Designing a nanobody against Rpo4

A phenylalanine on a target helix, surrounded by side chains of the starting nanobody, marks this site on DNA-directed RNA polymerase subunit Rpo4 from Candidatus Bathyarchaeota archaeon. All structures here are modeled, and every binding effect is computed rather than measured.

Target: MGIKKISETDITVSEALEILLKQEDLKQYQKLVLEYLKEVSKLPADKAKKLVEELMKETGLSRKEAVILVNILPRSKHEIMAILSGGRDKEFLTLEKAEKIKSIIDKYV

Starting nanobody: QLQLVESGGGLVQAGGSMRLSCAASRNIEDFLVGWHRQAPGKQRELVAKIRFKAAEYADSVKGRFTISRDNTKNTVYLQMNSLKVEDTAVYYCAADDDDDDKRYWGQGTQVTVSS

Computed backbone of the complex, before any changes:
Amino acid sequence: MGIKKISETDITVSEALEILLKQEDLKQYQKLVLEYLKEVSKLPADKAKKLVEELMKETGLSRKEAVILVNILPRSKHEIMAILSGGRDKEFLTLEKAEKIKSIIDKYV
Amino acid sequence: QLQLVESGGGLVQAGGSMRLSCAASRNIEDFLVGWHRQAPGKQRELVAKIRFKAAEYADSVKGRFTISRDNTKNTVYLQMNSLKVEDTAVYYCAADDDDDDKRYWGQGTQVTVSS
Repeated sequence: MGIKKISETDITVSEALEILLKQEDLKQYQKLVLEYLKEVSKLPADKAKKLVEELMKETGLSRKEAVILVNILPRSKHEIMAILSGGRDKEFLTLEKAEKIKSIIDKYV
Repeated sequence: QLQLVESGGGLVQAGGSMRLSCAASRNIEDFLVGWHRQAPGKQRELVAKIRFKAAEYADSVKGRFTISRDNTKNTVYLQMNSLKVEDTAVYYCAADDDDDDKRYWGQGTQVTVSS
């Protein structure tokens, strides 16, 4: 997996795409990564960044959890529960919290 | 590389109040910070957690306990009201660092609620 590290801070796929598009001279492997990012990016980078920040601030999610949610953009509270149930700290994860998360995500889609 | 020191525990009568403090050796503004408790013969349980402004509580303490933070002092508090004998436990502060997937623990502070 020769994916070059874009940043030392967790960022969304959309933000990584923006960084690579600004590079003037990409190596062949970086061009492959760019094509992958174009395929999976679902939001403009600025919206993705704002959504990550809002999720963290309003729901207490870690940056890693928020980034995963923004990369996937789940459409139901049950998908959100499934995505988050694999985290380190699963206590207090409820359908009510998942509904709040969904309502925040819905503002950006 | 992060030190947590709990304080504020002691003996209190049922129905009383007590405030615990968890002082951190450095900035924990973006850490997930939780209060856990362990009663004799029982497993340690999370009773409250906070990240930024989002606070969450175990059902057994909702309406009685409040977690809060003062980032200027790198300190997280647990205000415990309407204390019950069942709240008797050693209370531990824990902080989770997103960057290294590591949980840091304090040494604990004893809370004893007498009837």

Numbering is sequential along each chain, not by an antibody scheme. Each variant alters the incumbent, the best nanobody so far, in its binding loops (CDRs).

1. What do Arg51Tyr, Ala54His, Asp98Ile and Asp99Leu do? In CDR2, Arg51 hydrogen-bonds to the target's Gly60 backbone and Ala54 touches its Thr59. In CDR3, Asp98 forms a salt bridge with target Arg88, while Asp99 has no steady partner. Predicted binding is much weaker, with no reliable pose. Losing those polar contacts may contribute.

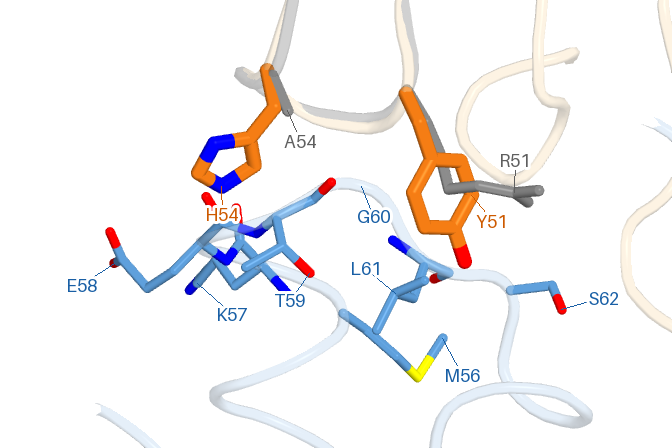
Arg51Tyr and Ala54His overlaid on the earlier pose near target Thr59 and Gly60, with old side chains gray, new ones orange and target residues blue. Throughout, dashed lines are the polar contacts of just the one model drawn; the description keeps to bonds found in a majority of the models.

2. How do Phe31Asp, Phe52Gly, Lys53Arg and Asp100Ile fare? Phe52 rests against target Met56, Lys53 grazes target Lys57, and the others lack steady contacts. The set is predicted to weaken binding. The pose is uncertain, but glycine plausibly leaves the nonpolar methionine uncovered.

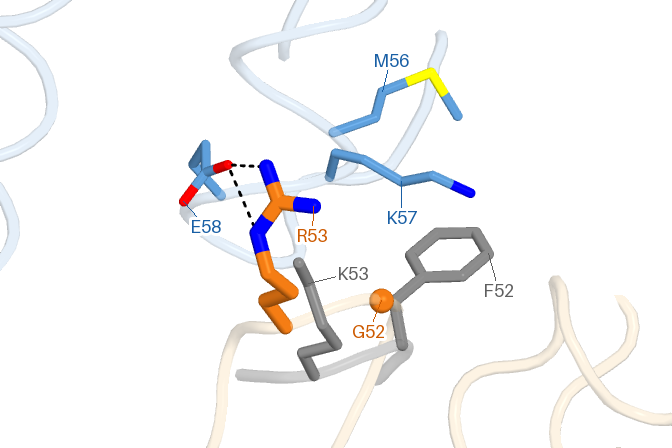
Lys53Arg and Phe52Gly near target Met56, Lys57 and Glu58.

3. What about Ile28Val, Asp30Glu and Ala54Ser? The first two sit in CDR1 without steady partners, and Ala54 meets target Thr59. Predicted binding is essentially unchanged, so the start remains the incumbent. Serine adds a hydrogen bond to that threonine's backbone, perhaps only replacing one made with water.

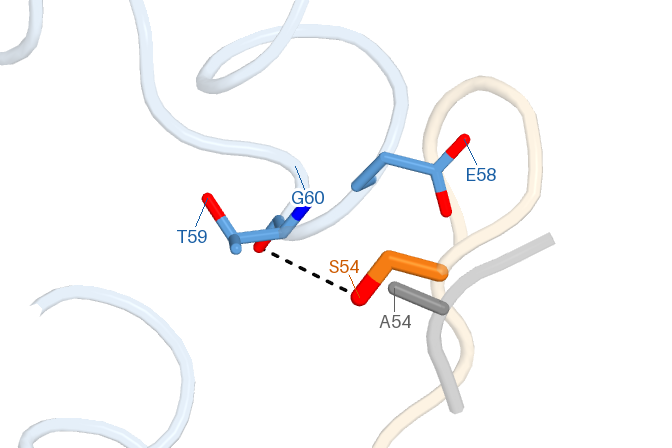
Ala54Ser beside target Thr59.

4. What follows from Phe52Trp, Glu56Asp, Asp98Asn and Asp101Glu? Phe52 touches target Met56. Glu56 pairs with target Lys97, Asp98 with target Arg88, and Asp101 with target Lys64 and Arg88. Predicted binding is stronger, and this variant becomes the incumbent. Trp52 spans target Met56 and Lys57, while Asp56 and Glu101 keep their lysine partners. Binder Asp96 now pairs with target Arg88, and binder Lys53 makes a backbone hydrogen bond with target Lys57. This rearrangement may help, though no substitution is isolated.

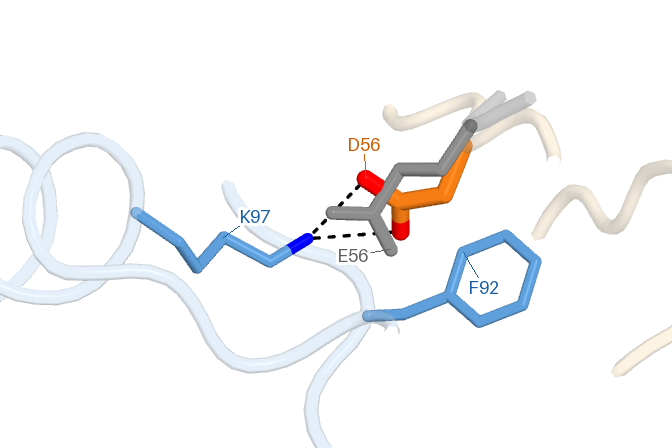
Glu56Asp with target Phe92 and Lys97.

5. Do Lys53Arg, Ala54Ser, Asp100Ile and Glu101Asp matter? Lys53 and Glu101 form salt bridges with target Glu58 and Lys64, respectively. Ala54 touches target Thr59, and Asp100 has a backbone hydrogen bond to target Arg88. The combination is predicted to weaken binding sharply. No dependable pose emerges, so the cause stays open.

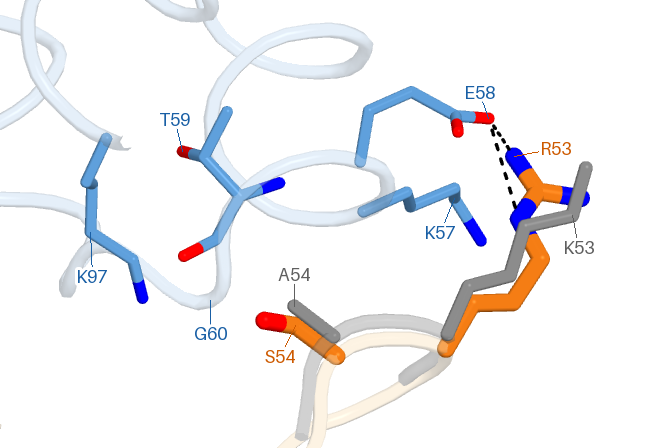
Ala54Ser and Lys53Arg near target Glu58 and Thr59.

6. What happens with Phe31Leu, Trp52Gly, Asn98Thr and Glu101Asp? Phe31 has no steady partner, Trp52 covers target Met56 and Lys57, Asn98 makes only glancing contacts, and Glu101 pairs with target Lys64. Predicted binding is far weaker, and the placement is uncertain. Removing the large ring is a plausible contributor.

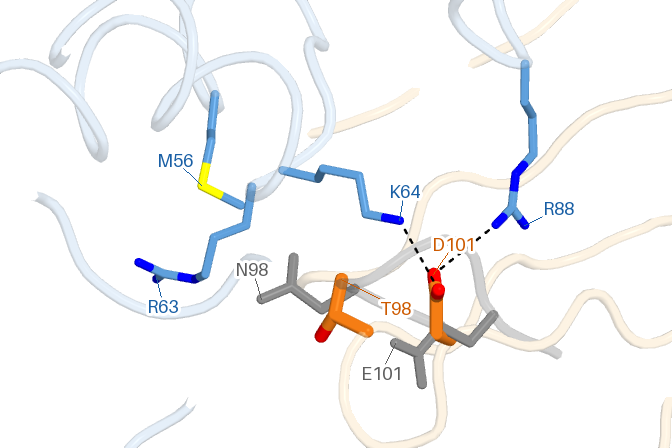
Glu101Asp and Asn98Thr near target Arg63, Lys64 and Arg88.

7. How about Lys53Ala, Asp56Ala, Asp99Ile and Glu101Asp? Lys53 and Asp56 pair with target Glu58 and Lys97, while Asp99 and Glu101 both meet target Lys64. These substitutions are predicted to weaken binding greatly. The pose is unreliable, but alanines cannot keep the two CDR2 salt bridges, which may explain the loss.

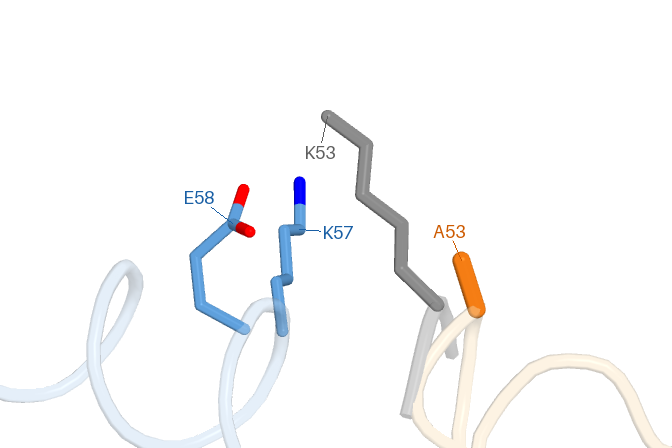
Lys53Ala overlaid on the earlier pose beside target Lys57 and Glu58.

8. Where do Asp30Glu, Trp52Phe and Lys102Trp lead? Of the old residues, only Trp52 steadily touches the target, at its Met56 and Lys57. The set is predicted to strengthen binding and is carried forward. Phe52 keeps both contacts, Glu30 has none, and Trp102 in CDR3 lies against target Arg88. Aromatic rings suit arginine's flat, charged end, so this may contribute. Binder Lys49 and Ala58 also gain packing against target Asp89 and Phe92, respectively.

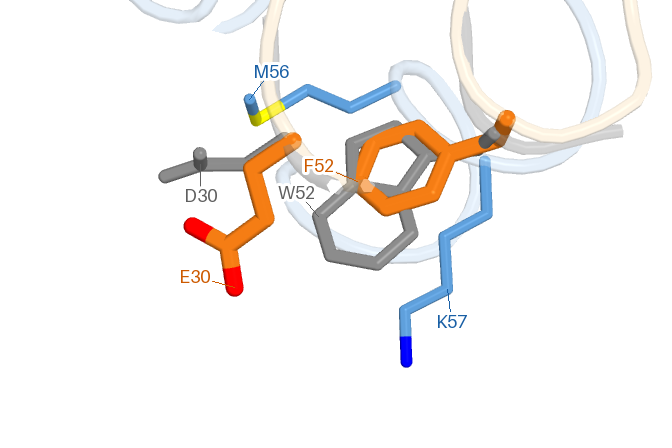
Trp52Phe and Asp30Glu with target Met56 and Lys57.

9. What comes of Arg51Tyr, Tyr57Asp, Asp100Asn and Glu101Asp? Arg51 hydrogen-bonds to the target backbone at Gly60 and Leu61, and Tyr57 grazes target Phe92. Asp100 bonds to target Arg88, which Glu101 now only brushes. Predicted binding is much weaker, without a trustworthy pose. Tyrosine probably cannot reproduce arginine's hydrogen bonding along that loop.

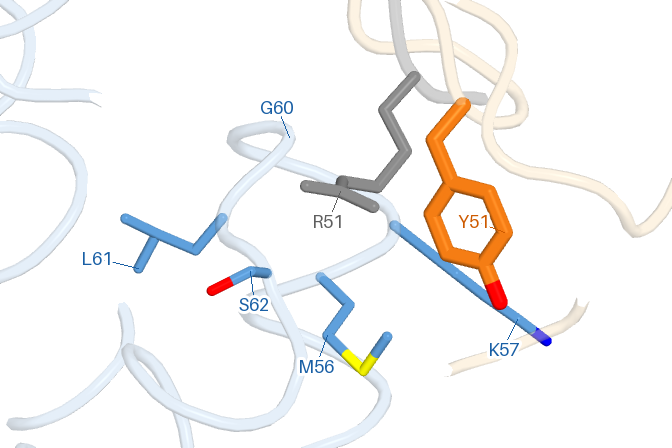
Arg51Tyr near target Gly60, Leu61 and Ser62.

10. What is the effect of Lys53Thr, Asn98Glu, Asp100Ile and Trp102Lys? Lys53 pairs with target Glu58, Asn98 skims target Ser62 and Lys64, and Asp100 and Trp102 hold target Arg88. Predicted binding is weaker. Glu98 gains hydrogen bonds to target Ser62 and the adjoining backbone, but binder positions 96, 100 and 102 lose their bonds or packing with the arginine, and position 53 loses its salt bridge. The losses seem to outweigh the gain.

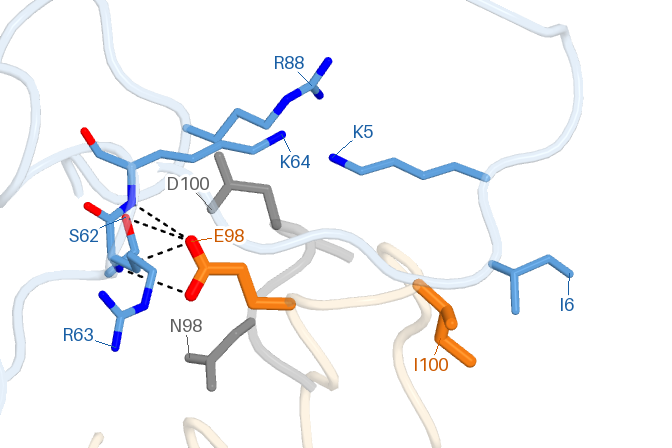
Asn98Glu and Asp100Ile with target Ser62, Lys64 and Arg88.

11. How do Lys49Asn, Arg51Asn and Tyr57Ala, all in CDR2, perform? Lys49 pairs with target Asp89, Arg51 grips the target's Gly60 loop, and Tyr57 brushes target Phe92. They are predicted to weaken binding severely, leaving the pose unresolved. Short, neutral asparagine is probably a poor replacement for either long, basic side chain.

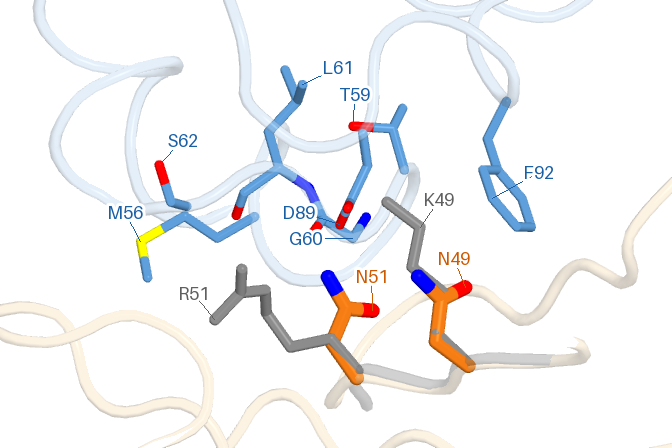
Arg51Asn and Lys49Asn overlaid on the earlier pose near target Gly60, Asp89 and Phe92.

12. And Arg51Thr, Lys53Asn, Ala54Tyr and Asp100Val? In that order, the old residues engage the target's Gly60 loop, Glu58, Thr59 and Arg88. Predicted binding is far weaker. With no credible pose, lost polar contacts and crowding by the tyrosine both remain possible causes.

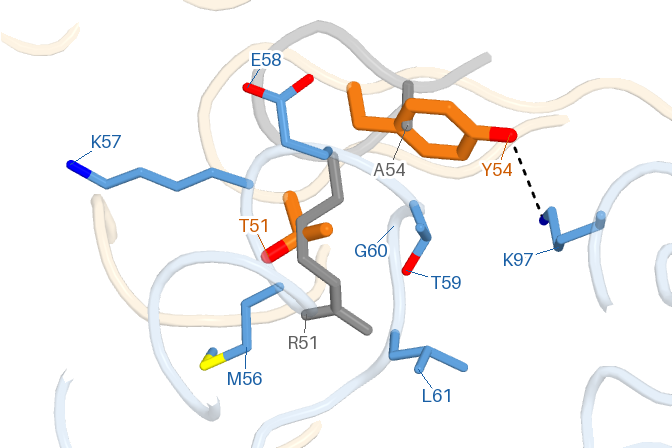
Ala54Tyr and Arg51Thr near target Thr59, Gly60 and Leu61.

13. What do Phe52Tyr, Asp56Asn and Tyr57Asp bring? Phe52 covers target Met56 and Lys57, Asp56 pairs with target Lys97, and Tyr57 skims target Phe92. The trio is predicted to weaken binding greatly, and the placement is doubtful. Removing the charge facing Lys97 may be partly responsible.

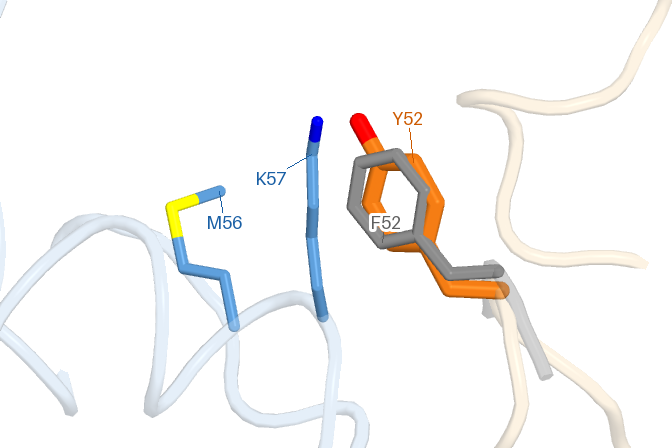
Phe52Tyr near target Met56 and Lys57.

14. How does a variant with Phe52Gly, Glu101Asp and Trp102Val compare? Phe52 lies on target Met56 and Lys57, and Trp102 on target Arg88, which Glu101 grazes. Its predicted binding is weaker. Asp101 gains a salt bridge with target Lys64, but Gly52 scarcely reaches the target and Val102 has no steady contact. The new charge pair apparently cannot repay the lost aromatic packing.

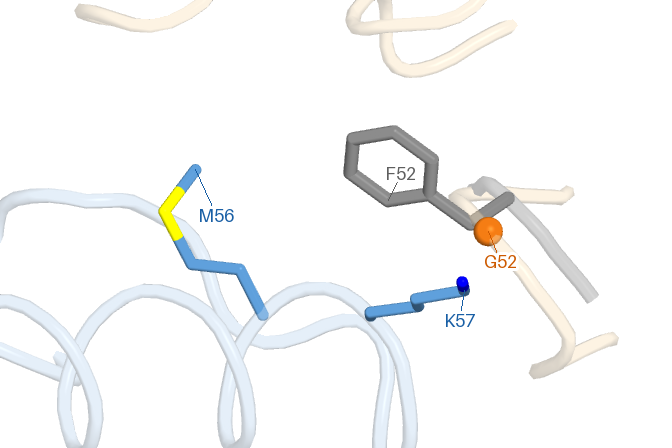
Phe52Gly with target Met56 and Lys57.

15. What results from Asp56Asn, Tyr57Arg and Asp99Glu? Asp56 pairs with target Lys97, while Tyr57 and Asp99 lightly touch target Phe92 and Lys64, respectively. Predicted binding is much weaker, with no settled pose. Neutralizing binder position 56 is again a suspect, though never tested alone.

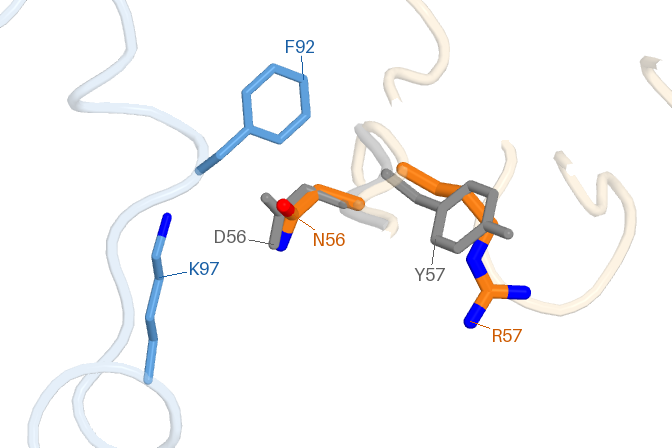
Asp56Asn and Tyr57Arg near target Phe92 and Lys97.

16. What of Phe52Trp, Ala54Met and Tyr57Gly? Phe52 meets target Met56 and Lys57, Ala54 meets target Thr59, and Tyr57 grazes target Phe92. The set is predicted to weaken binding sharply and yields no reliable pose. Since an earlier incumbent carries Trp52, methionine's bulk or glycine's flexibility is the likelier cause.

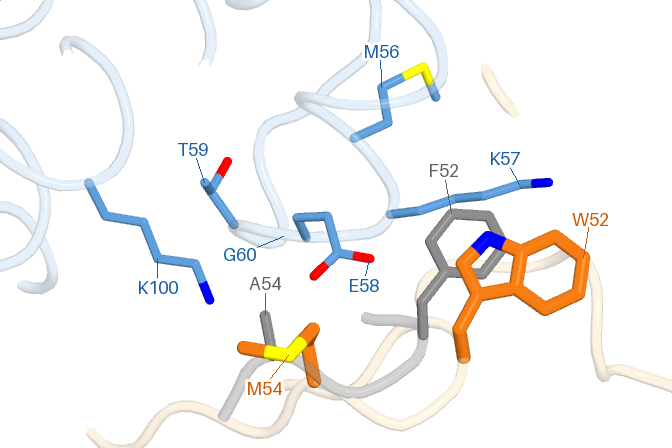
Ala54Met and Phe52Trp near target Met56, Lys57 and Thr59.

17. Do Asp56Glu, Tyr57Phe and Ala58Phe make a difference? All three positions border target Phe92, Tyr57 only faintly, and Asp56 also pairs with target Lys97. Predicted binding is weaker. Glu56 keeps the salt bridge, Phe57 stays marginal and Phe58 adds contact with target Glu91, so the contacts do not explain the decline.

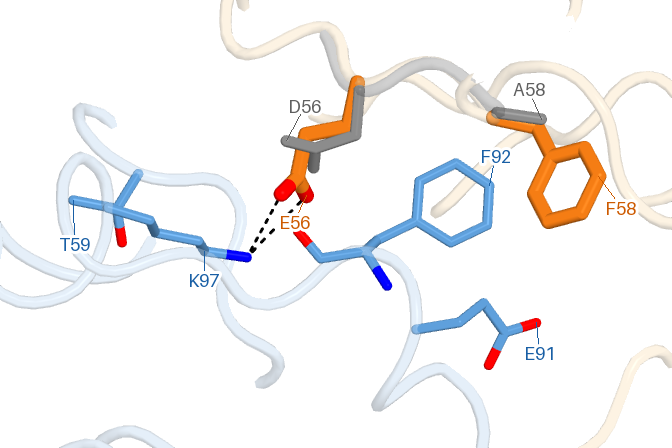
Asp56Glu and Ala58Phe with target Glu91, Phe92 and Lys97.

18. How do Phe31Leu, Leu32Ala, Tyr57Asn and Asn98Glu fare? Phe31 has no steady partner. Leu32 only brushes target Arg88 and Asp89, Tyr57 target Phe92, and Asn98 target Ser62 and Lys64. Predicted binding is much stronger, making this the incumbent. The new side chains hardly touch the target, yet binder Glu30 now rests on target Met56 and forms a salt bridge with target Arg63. Smaller neighbors may let CDR1 settle closer, but no single substitution can take the credit.

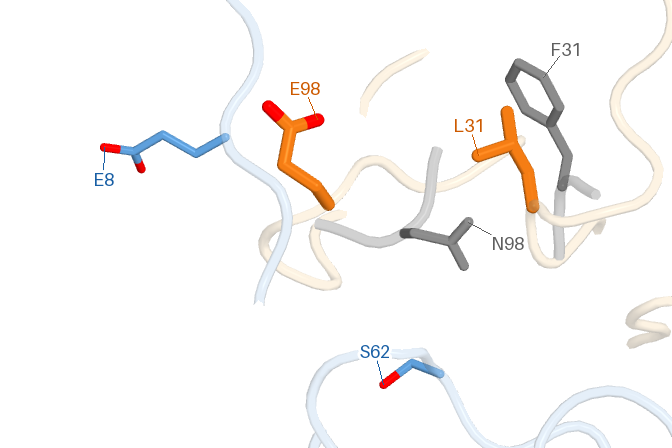
Asn98Glu and Phe31Leu with target Glu8 and Ser62.

The best design accumulates variants 4, 8 and 18, and its predicted binding is much stronger than the start's. Position 52 returns to phenylalanine, leaving Asp30Glu, Phe31Leu, Leu32Ala, Glu56Asp, Tyr57Asn, Asp98Glu, Asp101Glu and Lys102Trp.

Final nanobody: QLQLVESGGGLVQAGGSMRLSCAASRNIEELAVGWHRQAPGKQRELVAKIRFKAADNADSVKGRFTISRDNTKNTVYLQMNSLKVEDTAVYYCAADDEDDEWRYWGQGTQVTVSS

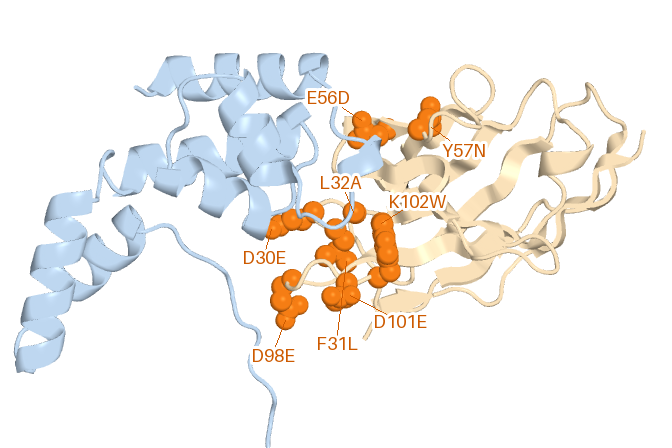
The final complex, with the target pale blue, the binder pale orange and side chains that differ from the start as orange spheres.

What does this target want from a binder? In CDR2, the predictions favor Arg51 bonding to the target's Gly60 and Leu61 backbone, phenylalanine or tryptophan at 52 over target Met56, and a small residue at 54 beside target Thr59. Binder Leu46, Lys49, Asp56 and Ala58 surround target Phe92, with the lysine pairing with target Asp89 and the aspartate with target Lys97. In CDR3, they favor Asp96, Asp100 and Trp102 around target Arg88. In CDR1, they favor Glu30, with smaller neighbors, reaching target Arg63.

The predictions disfavor variants that replace binder Arg51 or Asp100, put glycine at 52, neutralize 56, or add bulk at 54 or 58. Because substitutions always come in groups, each of these preferences is an inference.